The binder covers a patch of helix and loop on a DUF4352 domain-containing protein from Micrococcus, where exposed hydrophobic side chains lie beside an acidic, proline-rich loop. The binder is a nanobody, numbered sequentially along its chain. All structures and binding effects here are model predictions, not experimental findings.

Target sequence: MAGLTTPDGESLIEFTINDISTEVTCTEPDPTAPENGSLVALEAELEVFPGADDQYVDGEILNGGRFRFIGEDGETFSGDLATLATYSCIPIADLLKTDIGEGEKSSGVILLDVPAESGVLLLEEPMSGNKWEWEL

Starting nanobody: EVQLVESGGGLVQAGGSLRLSCAASGFTDNNRHPTWYRQAPGKEREWVAAILPGDLIFYADSVKGRFTISRDNSKNTVYLQMNSLKPEDTAVYYCNVRTGDPELEEDNYWGQGTQVTVSS

This is the structural model for those sequences.
Amino acid sequence: MAGLTTPDGESLIEFTINDISTEVTCTEPDPTAPENGSLVALEAELEVFPGADDQYVDGEILNGGRFRFIGEDGETFSGDLATLATYSCIPIADLLKTDIGEGEKSSGVILLDVPAESGVLLLEEPMSGNKWEWEL
Amino acid sequence: EVQLVESGGGLVQAGGSLRLSCAASGFTDNNRHPTWYRQAPGKEREWVAAILPGDLIFYADSVKGRFTISRDNSKNTVYLQMNSLKPEDTAVYYCNVRTGDPELEEDNYWGQGTQVTVSS
């Protein structure tokens, strides 16, 4: 369980990464090859609570474009992890829906196009400076 | 029944322009993510331009700066504006739409293609 709260501790956004896999098999016909290297799948749950709009936060915190990759050598990869490959591999309906608002929740898969199968995924929320990391 | 119909192809001299259209019918919502592909004789089909969830727009390096993908949801139509055309752009251009609409049996649809020929 991770998320954003008000200073009083009231939840604005909660999310959970339930599983991470580097062995992704595409089920869509004619999937696009990854641009950066290979795909990683995160099984995620996301909930946006009342009050989030007033604080200018929403479910896009989990948008695939918000993730960064740090290689085993400590170097941050400069490319985007959201690529055409991350949207053409499995049905769109199975991808995590992040364009949700207050009182909504979703579950699904976040696909990321990473340069290596080992390293660290980094998610940073720019307003609060909160950071979350997952080892691959 | 879902249908995608491409139009706007033709013969054009190098340096010219064409505008392709992909008219969509049979979709029940606007949850559509179009990609233009092309296939030249004897080559594999390759993606050219895409509009993905979050209105992210992607272009292949070979067309970046020359081609523009856009859409008009009120007309259920996707466009590909192709400028500064080169003979290497000669191909059949295909419209592809991926959808998250649960009411449809398929989530990936193709048009029949439209021929673009760029003479030197």

At the start, the binder's CDR2 rests Leu52 on target Leu84 and Tyr87, Pro53 on Tyr87, and Phe58 on Thr83. Framework Trp47 also meets target Leu84, and His33 of CDR1 meets target Ile92. In CDR3, Arg98 lies against target Ser88, and Asp107 touches target Pro91 near Glu28. Each variant is built on the best design so far, called the working design, and compared with it.

## Variant 1: Leu52Ala + Gly100Ala

The binder is altered by Leu52Ala + Gly100Ala, and its predicted grip on the target tightens greatly. In CDR2, Ala52 gives up target Leu84 but keeps Tyr87. In CDR3, Ala100 settles against target Ile92 and Ala93, which glycine only grazed. Binder Phe58 now reaches target Leu84 and Tyr87, and binder Pro53 reaches Ile92.

Trimming position 52 may let its neighbours close in while the new methyl at 100 fills a gap, but neither swap is tested alone. Both enter the working design.

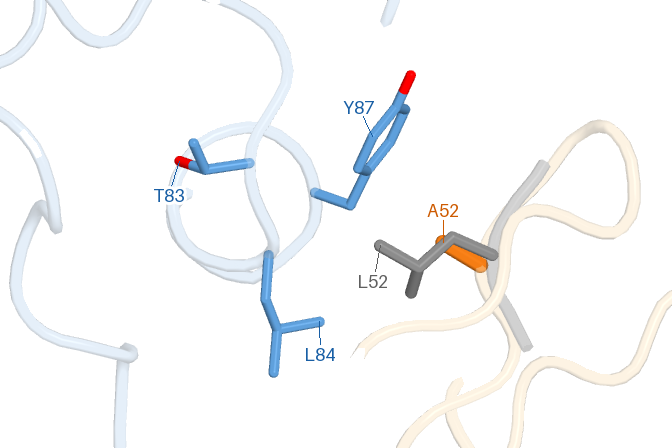
Leu52Ala, with the old side chain in gray, the new one in orange, and target Thr83, Leu84 and Tyr87 in blue. Each close-up shows one of several predicted models, with close polar atoms joined by dashes; the text follows the consensus of the predictions, so the two can differ.

## Variant 2: His33Ile

By the model's reckoning, the His33Ile variant binds about as well as the working design. This CDR1 position keeps target Ile92 and adds Tyr87. However, binder Pro53 leaves Ile92, and binder Asn108 loses its hydrogen bond to target Glu28. The gains and losses may cancel, and His33 stays.

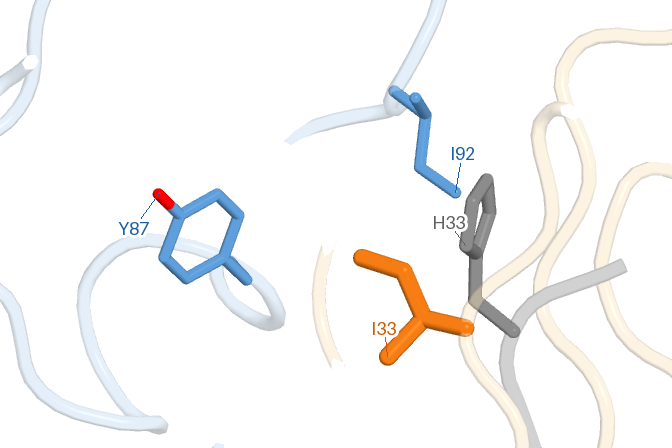
His33Ile beside target Tyr87 and Ile92.

## Variant 3: Leu56Trp + Phe58Glu

Bearing Leu56Trp + Phe58Glu, the binder is predicted to bind much less strongly. In CDR2, Leu56 lay on target Tyr87, and Phe58 spread across target Ala82, Thr83, Leu84 and Tyr87. Neither replacement holds a lasting contact. Binder Thr35 gains a hydrogen bond to Tyr87, but binder Arg98 loses one to the backbone of target Pro29. A carboxylate is a poor stand-in for a nonpolar ring, though the bulky tryptophan may share the blame. Both are dropped.

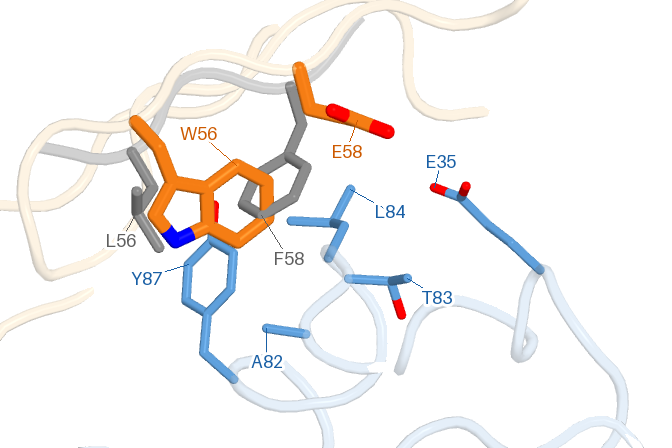
Leu56Trp + Phe58Glu with target Glu35, Ala82, Thr83, Leu84 and Tyr87.

## Variant 4: Ala50Met

With Ala50Met, the prediction is much worse binding. The longer CDR2 side chain keeps target Leu84 and adds Tyr87, yet binder Trp47 parts from target Thr32, and binder Arg98 loses its bond to the Pro29 backbone. Methionine probably overfills the space and disturbs the surrounding fit, so an added contact need not be a gain. Ala50 stays.

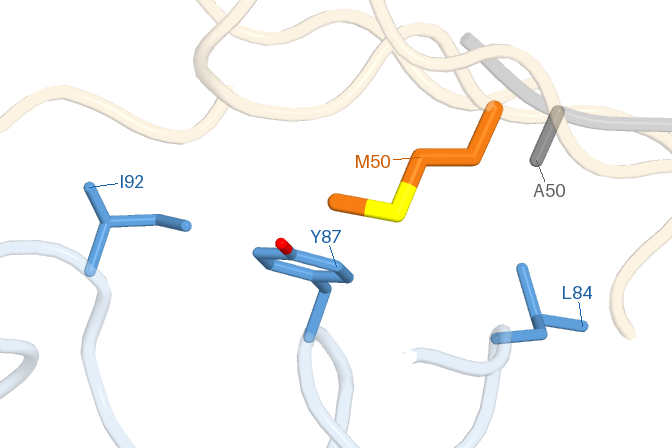
Ala50Met near target Leu84, Tyr87 and Ile92.

## Variant 5: Pro53Val

Applied to this binder, Pro53Val is predicted to be detrimental to binding. Valine touches target Tyr87 and Ile92 just as proline does, so the contacts do not explain the loss. Proline restricts the backbone and may hold CDR2 in a useful shape. It is retained.

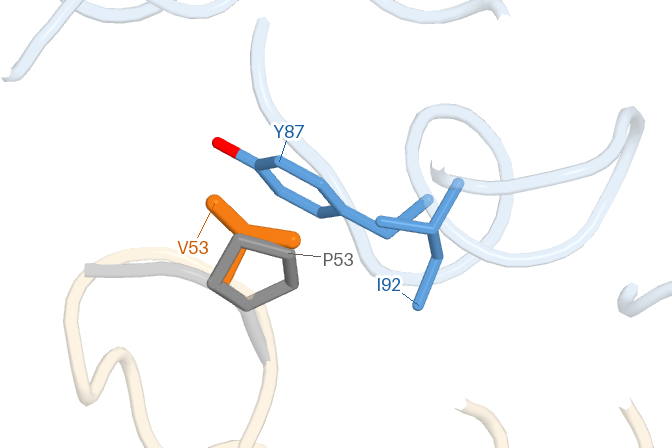
Pro53Val beside target Tyr87 and Ile92.

## Variant 6: Leu56Phe + Asp107Glu

Leu56Phe + Asp107Glu comes out a heavy loser in computed binding. Binder position 56 moves from target Tyr87 to Asn63. In CDR3, Asp107 sat near the like charge of target Glu28, whereas Glu107 merely brushes target Pro91 and Ala93. Binder Arg98 trades its hydrogen bond to the target backbone at Pro29 for bonds at Tyr87 and Ile90, and binder Asn108 lets go of Glu28. Either swap could drive this shift away from the acidic loop, and neither is kept.

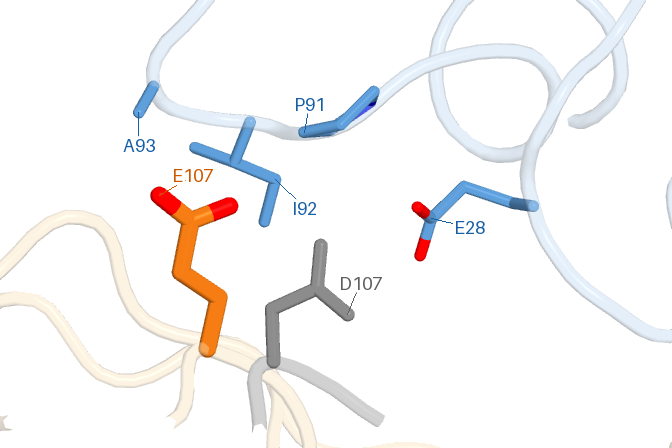
Asp107Glu with target Glu28, Pro91, Ile92 and Ala93.

## Variant 7: Ala50Val

The swap Ala50Val greatly loosens the binder's modelled grip. Alanine sat against target Leu84, but with valine the binder cannot be placed reliably, so there are no new contacts to read. Taken with the methionine result, this suggests that even a small branched side chain is too much here. Ala50 remains.

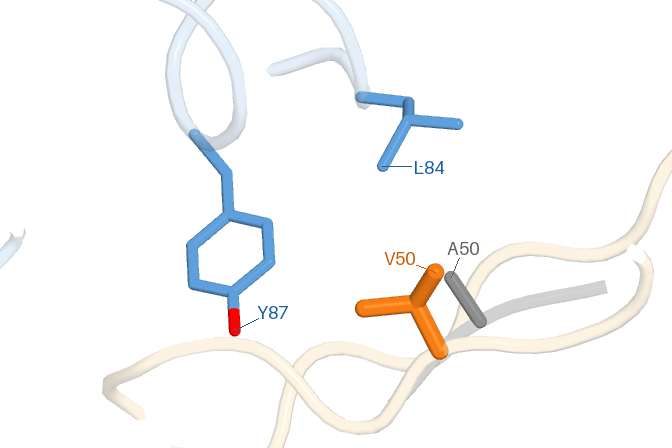
Ala50Val near target Leu84 and Tyr87.

## Variant 8: Phe58Asn

The model rates Phe58Asn a far weaker binder than the working design. Asparagine only skims target Ala82, Thr83 and Tyr87, and misses Leu84. The losses spread: binder Pro53 leaves target Ile92, binder Leu56 leaves Tyr87, and binder Arg98 loses its bond to Pro29. The broad aromatic face appears to seat CDR2 as a small polar amide cannot, and Phe58 is kept.

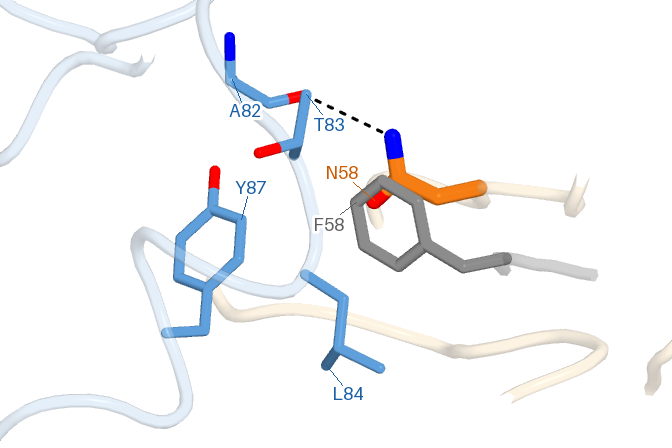
Phe58Asn with target Ala82, Thr83, Leu84 and Tyr87.

## Variant 9: Ala52Asp

Carrying Ala52Asp, the binder is expected to bind far less strongly. Alanine lay against target Tyr87, and the variant yields no trustworthy bound arrangement. A likely reason is the cost of stripping water from a charged group to press it against a hydrophobic surface. Ala52 stays.

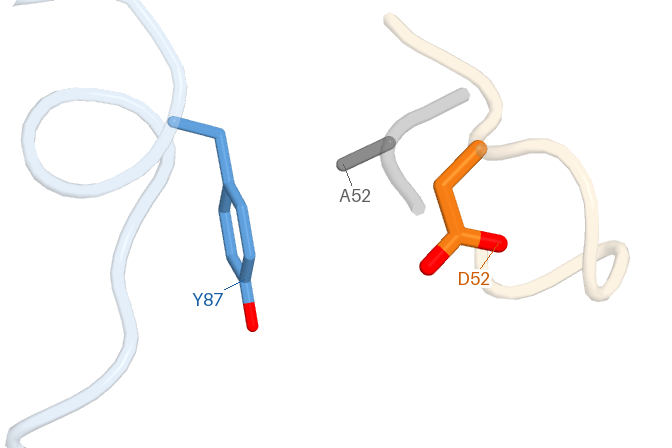
Ala52Asp, laid onto the earlier design's pose, beside target Tyr87.

## Variant 10: Thr99Arg

For Thr99Arg, the forecast is much worse binding. This CDR3 threonine hardly meets target Ile92, and arginine finds no stable partner. Binder Pro102 takes over from Ala100 on target Ala93, while binder Arg98 and Asn108 lose their hydrogen bonds to target Pro29 and Glu28, respectively. A residue with little contact of its own may still shape its loop. Thr99 is retained.

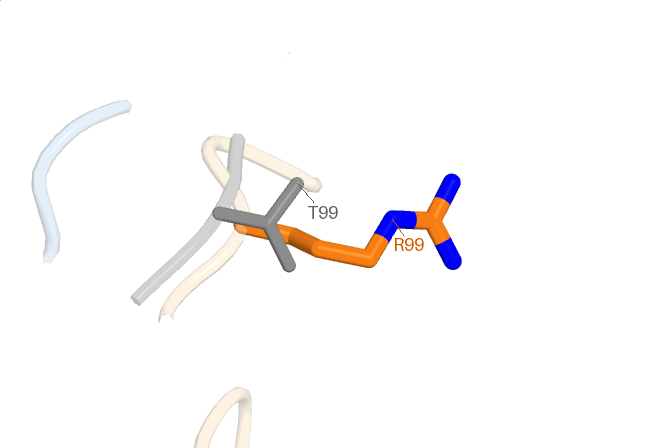
Thr99Arg, with no target residue close enough to be drawn.

## Variant 11: Asn108Tyr

Asn108Tyr is predicted to benefit binding. The CDR3 asparagine touched target Pro29 and hydrogen-bonded to Glu28. Tyrosine instead lies along target Pro29 and Asp30 and hydrogen-bonds to Asp30. Aromatic rings sit well against proline, and wider coverage of this loop plausibly explains the gain. Tyr108 joins the working design.

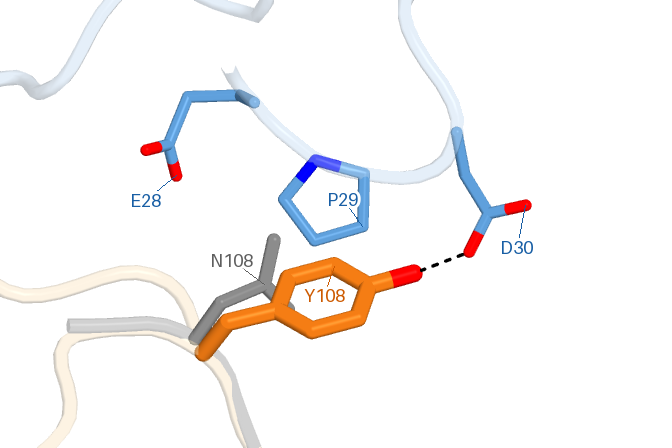
Asn108Tyr beside target Glu28, Pro29 and Asp30.

## Variant 12: His33Leu

His33Leu is a winner for predicted binding. Histidine met target Ile92, whereas leucine turns to target Leu84 and Tyr87, and binder Pro53 loses its touch on Ile92. Isoleucine is similarly hydrophobic, yet on the earlier working design it neither reached Leu84 nor helped, so the shape of the side chain seems to matter. Leu33 is carried forward.

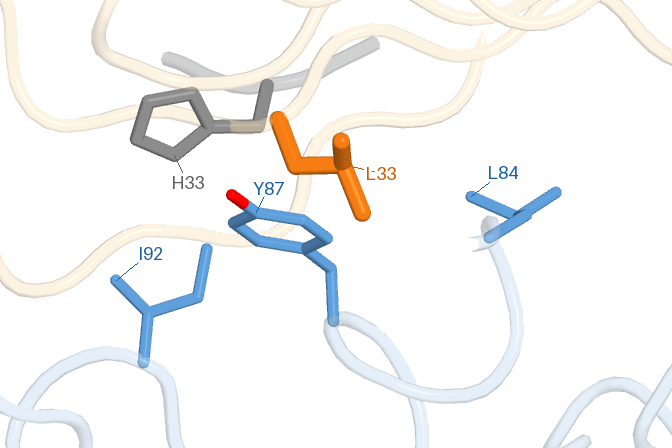
His33Leu with target Leu84, Tyr87 and Ile92.

## Variant 13: Asp107Asn

The binder is altered by Asp107Asn, which leaves its computed grip about as it was. The neutral amide removes a negative charge near target Glu28 and makes only glancing contact with it. Relieving that repulsion brings no clear gain, perhaps because water already screens it. Asp107 stays.

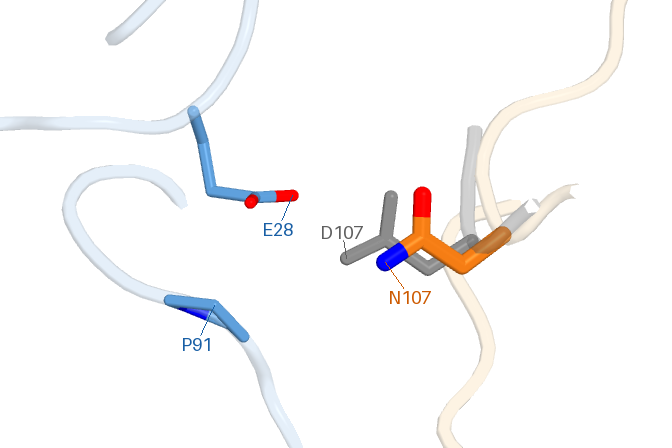
Asp107Asn near target Glu28 and Pro91.

## Variant 14: Asn30Asp

By the model's estimate, Asn30Asp binds about as well as the working design. Neither side chain at this CDR1 position keeps in contact with the target, which probably explains why the added charge matters little. The swap is not adopted.

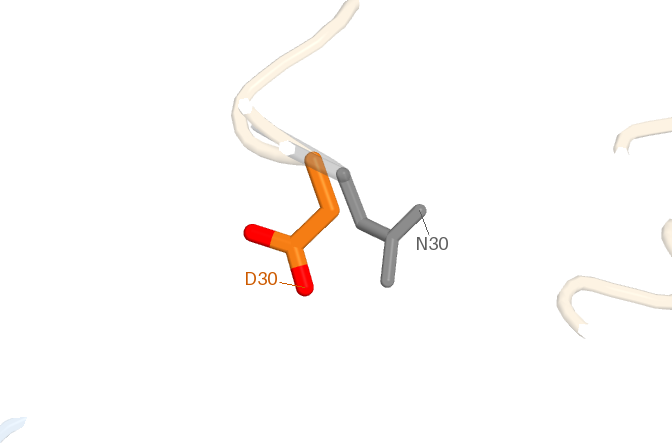
Binder swap Asn30Asp, with no target residue near enough to show.

## Variant 15: Arg32Lys

Bearing Arg32Lys, the binder has essentially unchanged predicted strength. Both CDR1 side chains are long and positive, and both just graze target Ile92. A conservative swap at the rim seems to have little to alter, and Arg32 remains.

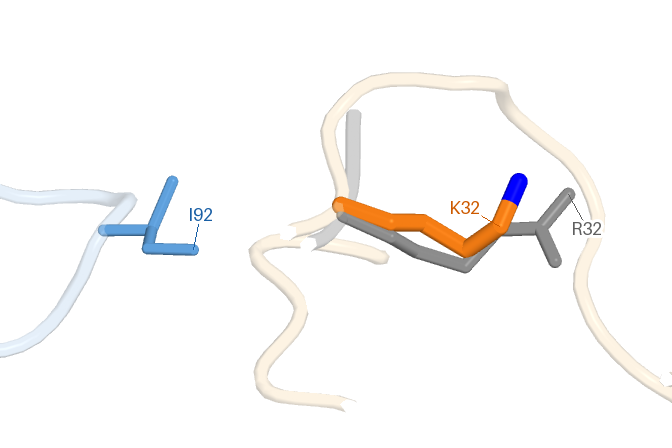
Arg32Lys near target Ile92.

## Variant 16: Tyr108Leu

With Tyr108Leu, modelled binding is about the same. Leucine still covers target Pro29 and Asp30 but cannot make tyrosine's hydrogen bond, and binder Asp107 now leans on target Glu28. This suggests that covering the loop matters more than that particular bond. The working design keeps Tyr108.

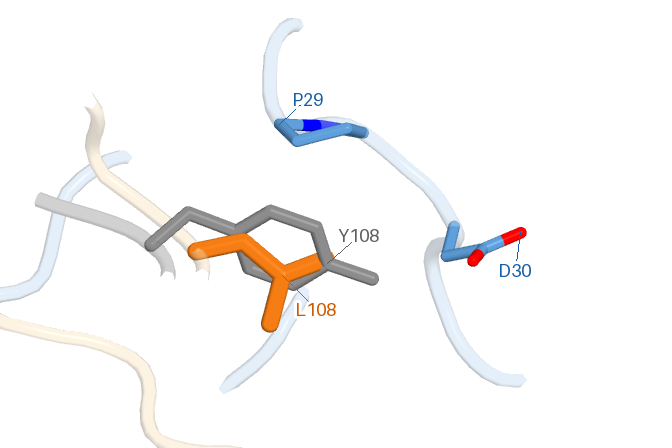
Tyr108Leu beside target Pro29 and Asp30.

## Variant 17: Ala50Glu + Leu56Met

Applied together, Ala50Glu + Leu56Met are predicted to be highly detrimental. Binder Ala50 and Leu56 rested on target Leu84 and Tyr87, respectively, and the model now finds no convincing way to seat the binder. Glutamate brings bulk and charge to a site where larger residues have already fared badly. That makes it the likelier cause, though the effects are not separated. Both swaps are dropped.

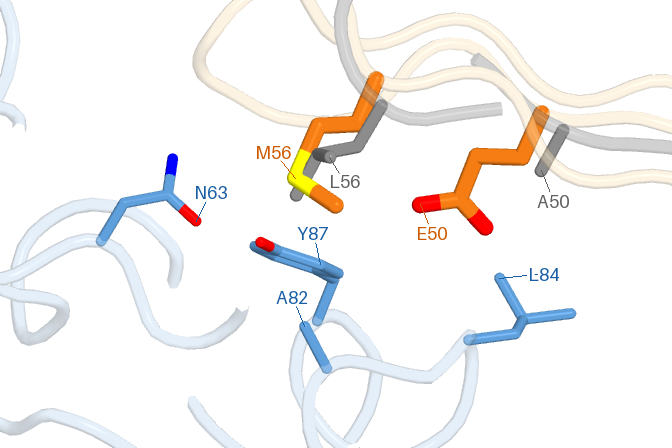
Ala50Glu + Leu56Met with target Asn63, Ala82, Leu84 and Tyr87.

## What the target wants

The best design overall carries His33Leu + Leu52Ala + Gly100Ala + Asn108Tyr. It is predicted to bind far better than the start, with a confidently modelled interface.

Final nanobody: EVQLVESGGGLVQAGGSLRLSCAASGFTDNNRLPTWYRQAPGKEREWVAAIAPGDLIFYADSVKGRFTISRDNSKNTVYLQMNSLKPEDTAVYYCNVRTADPELEEDYYWGQGTQVTVSS

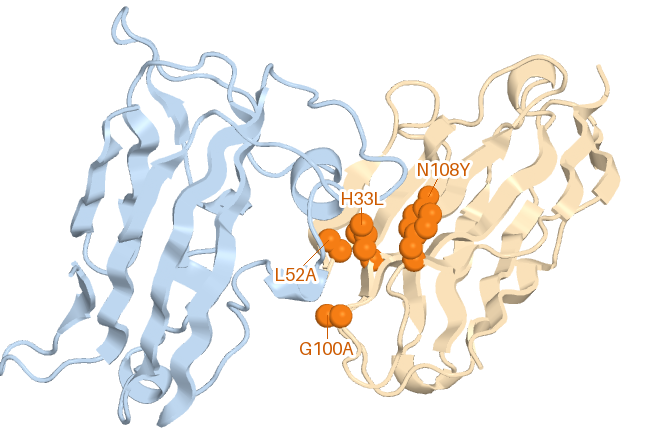
The final complex, with the target in pale blue, the binder in pale orange, and side chains that differ from the start as orange spheres.

The predictions favor a closely fitted nonpolar surface around target Leu84 and Tyr87. On the binder, that means small alanines at 50 and 52, proline at 53, an aromatic ring at 58 and leucine at 33, alongside Trp47. Leu56 belongs to this surface too, although it is never swapped alone.

Binder Ala100 covers target Ile92 and Ala93. At the acidic loop, the predictions favor a sizeable side chain at binder position 108, tyrosine or leucine, over target Pro29 and Asp30. Binder Arg45 forms a salt bridge with target Asp30, and binder Arg98 forms one with Glu28 while bonding to the loop's backbone, though neither arginine is tested by a swap.

Mild swaps at binder positions 30, 32 and 107 make little predicted difference when made alone. The changes to avoid are extra bulk at 50, charged or small polar side chains in the hydrophobic patch, and swaps likely to reshape the loops, such as valine at 53 or arginine at 99.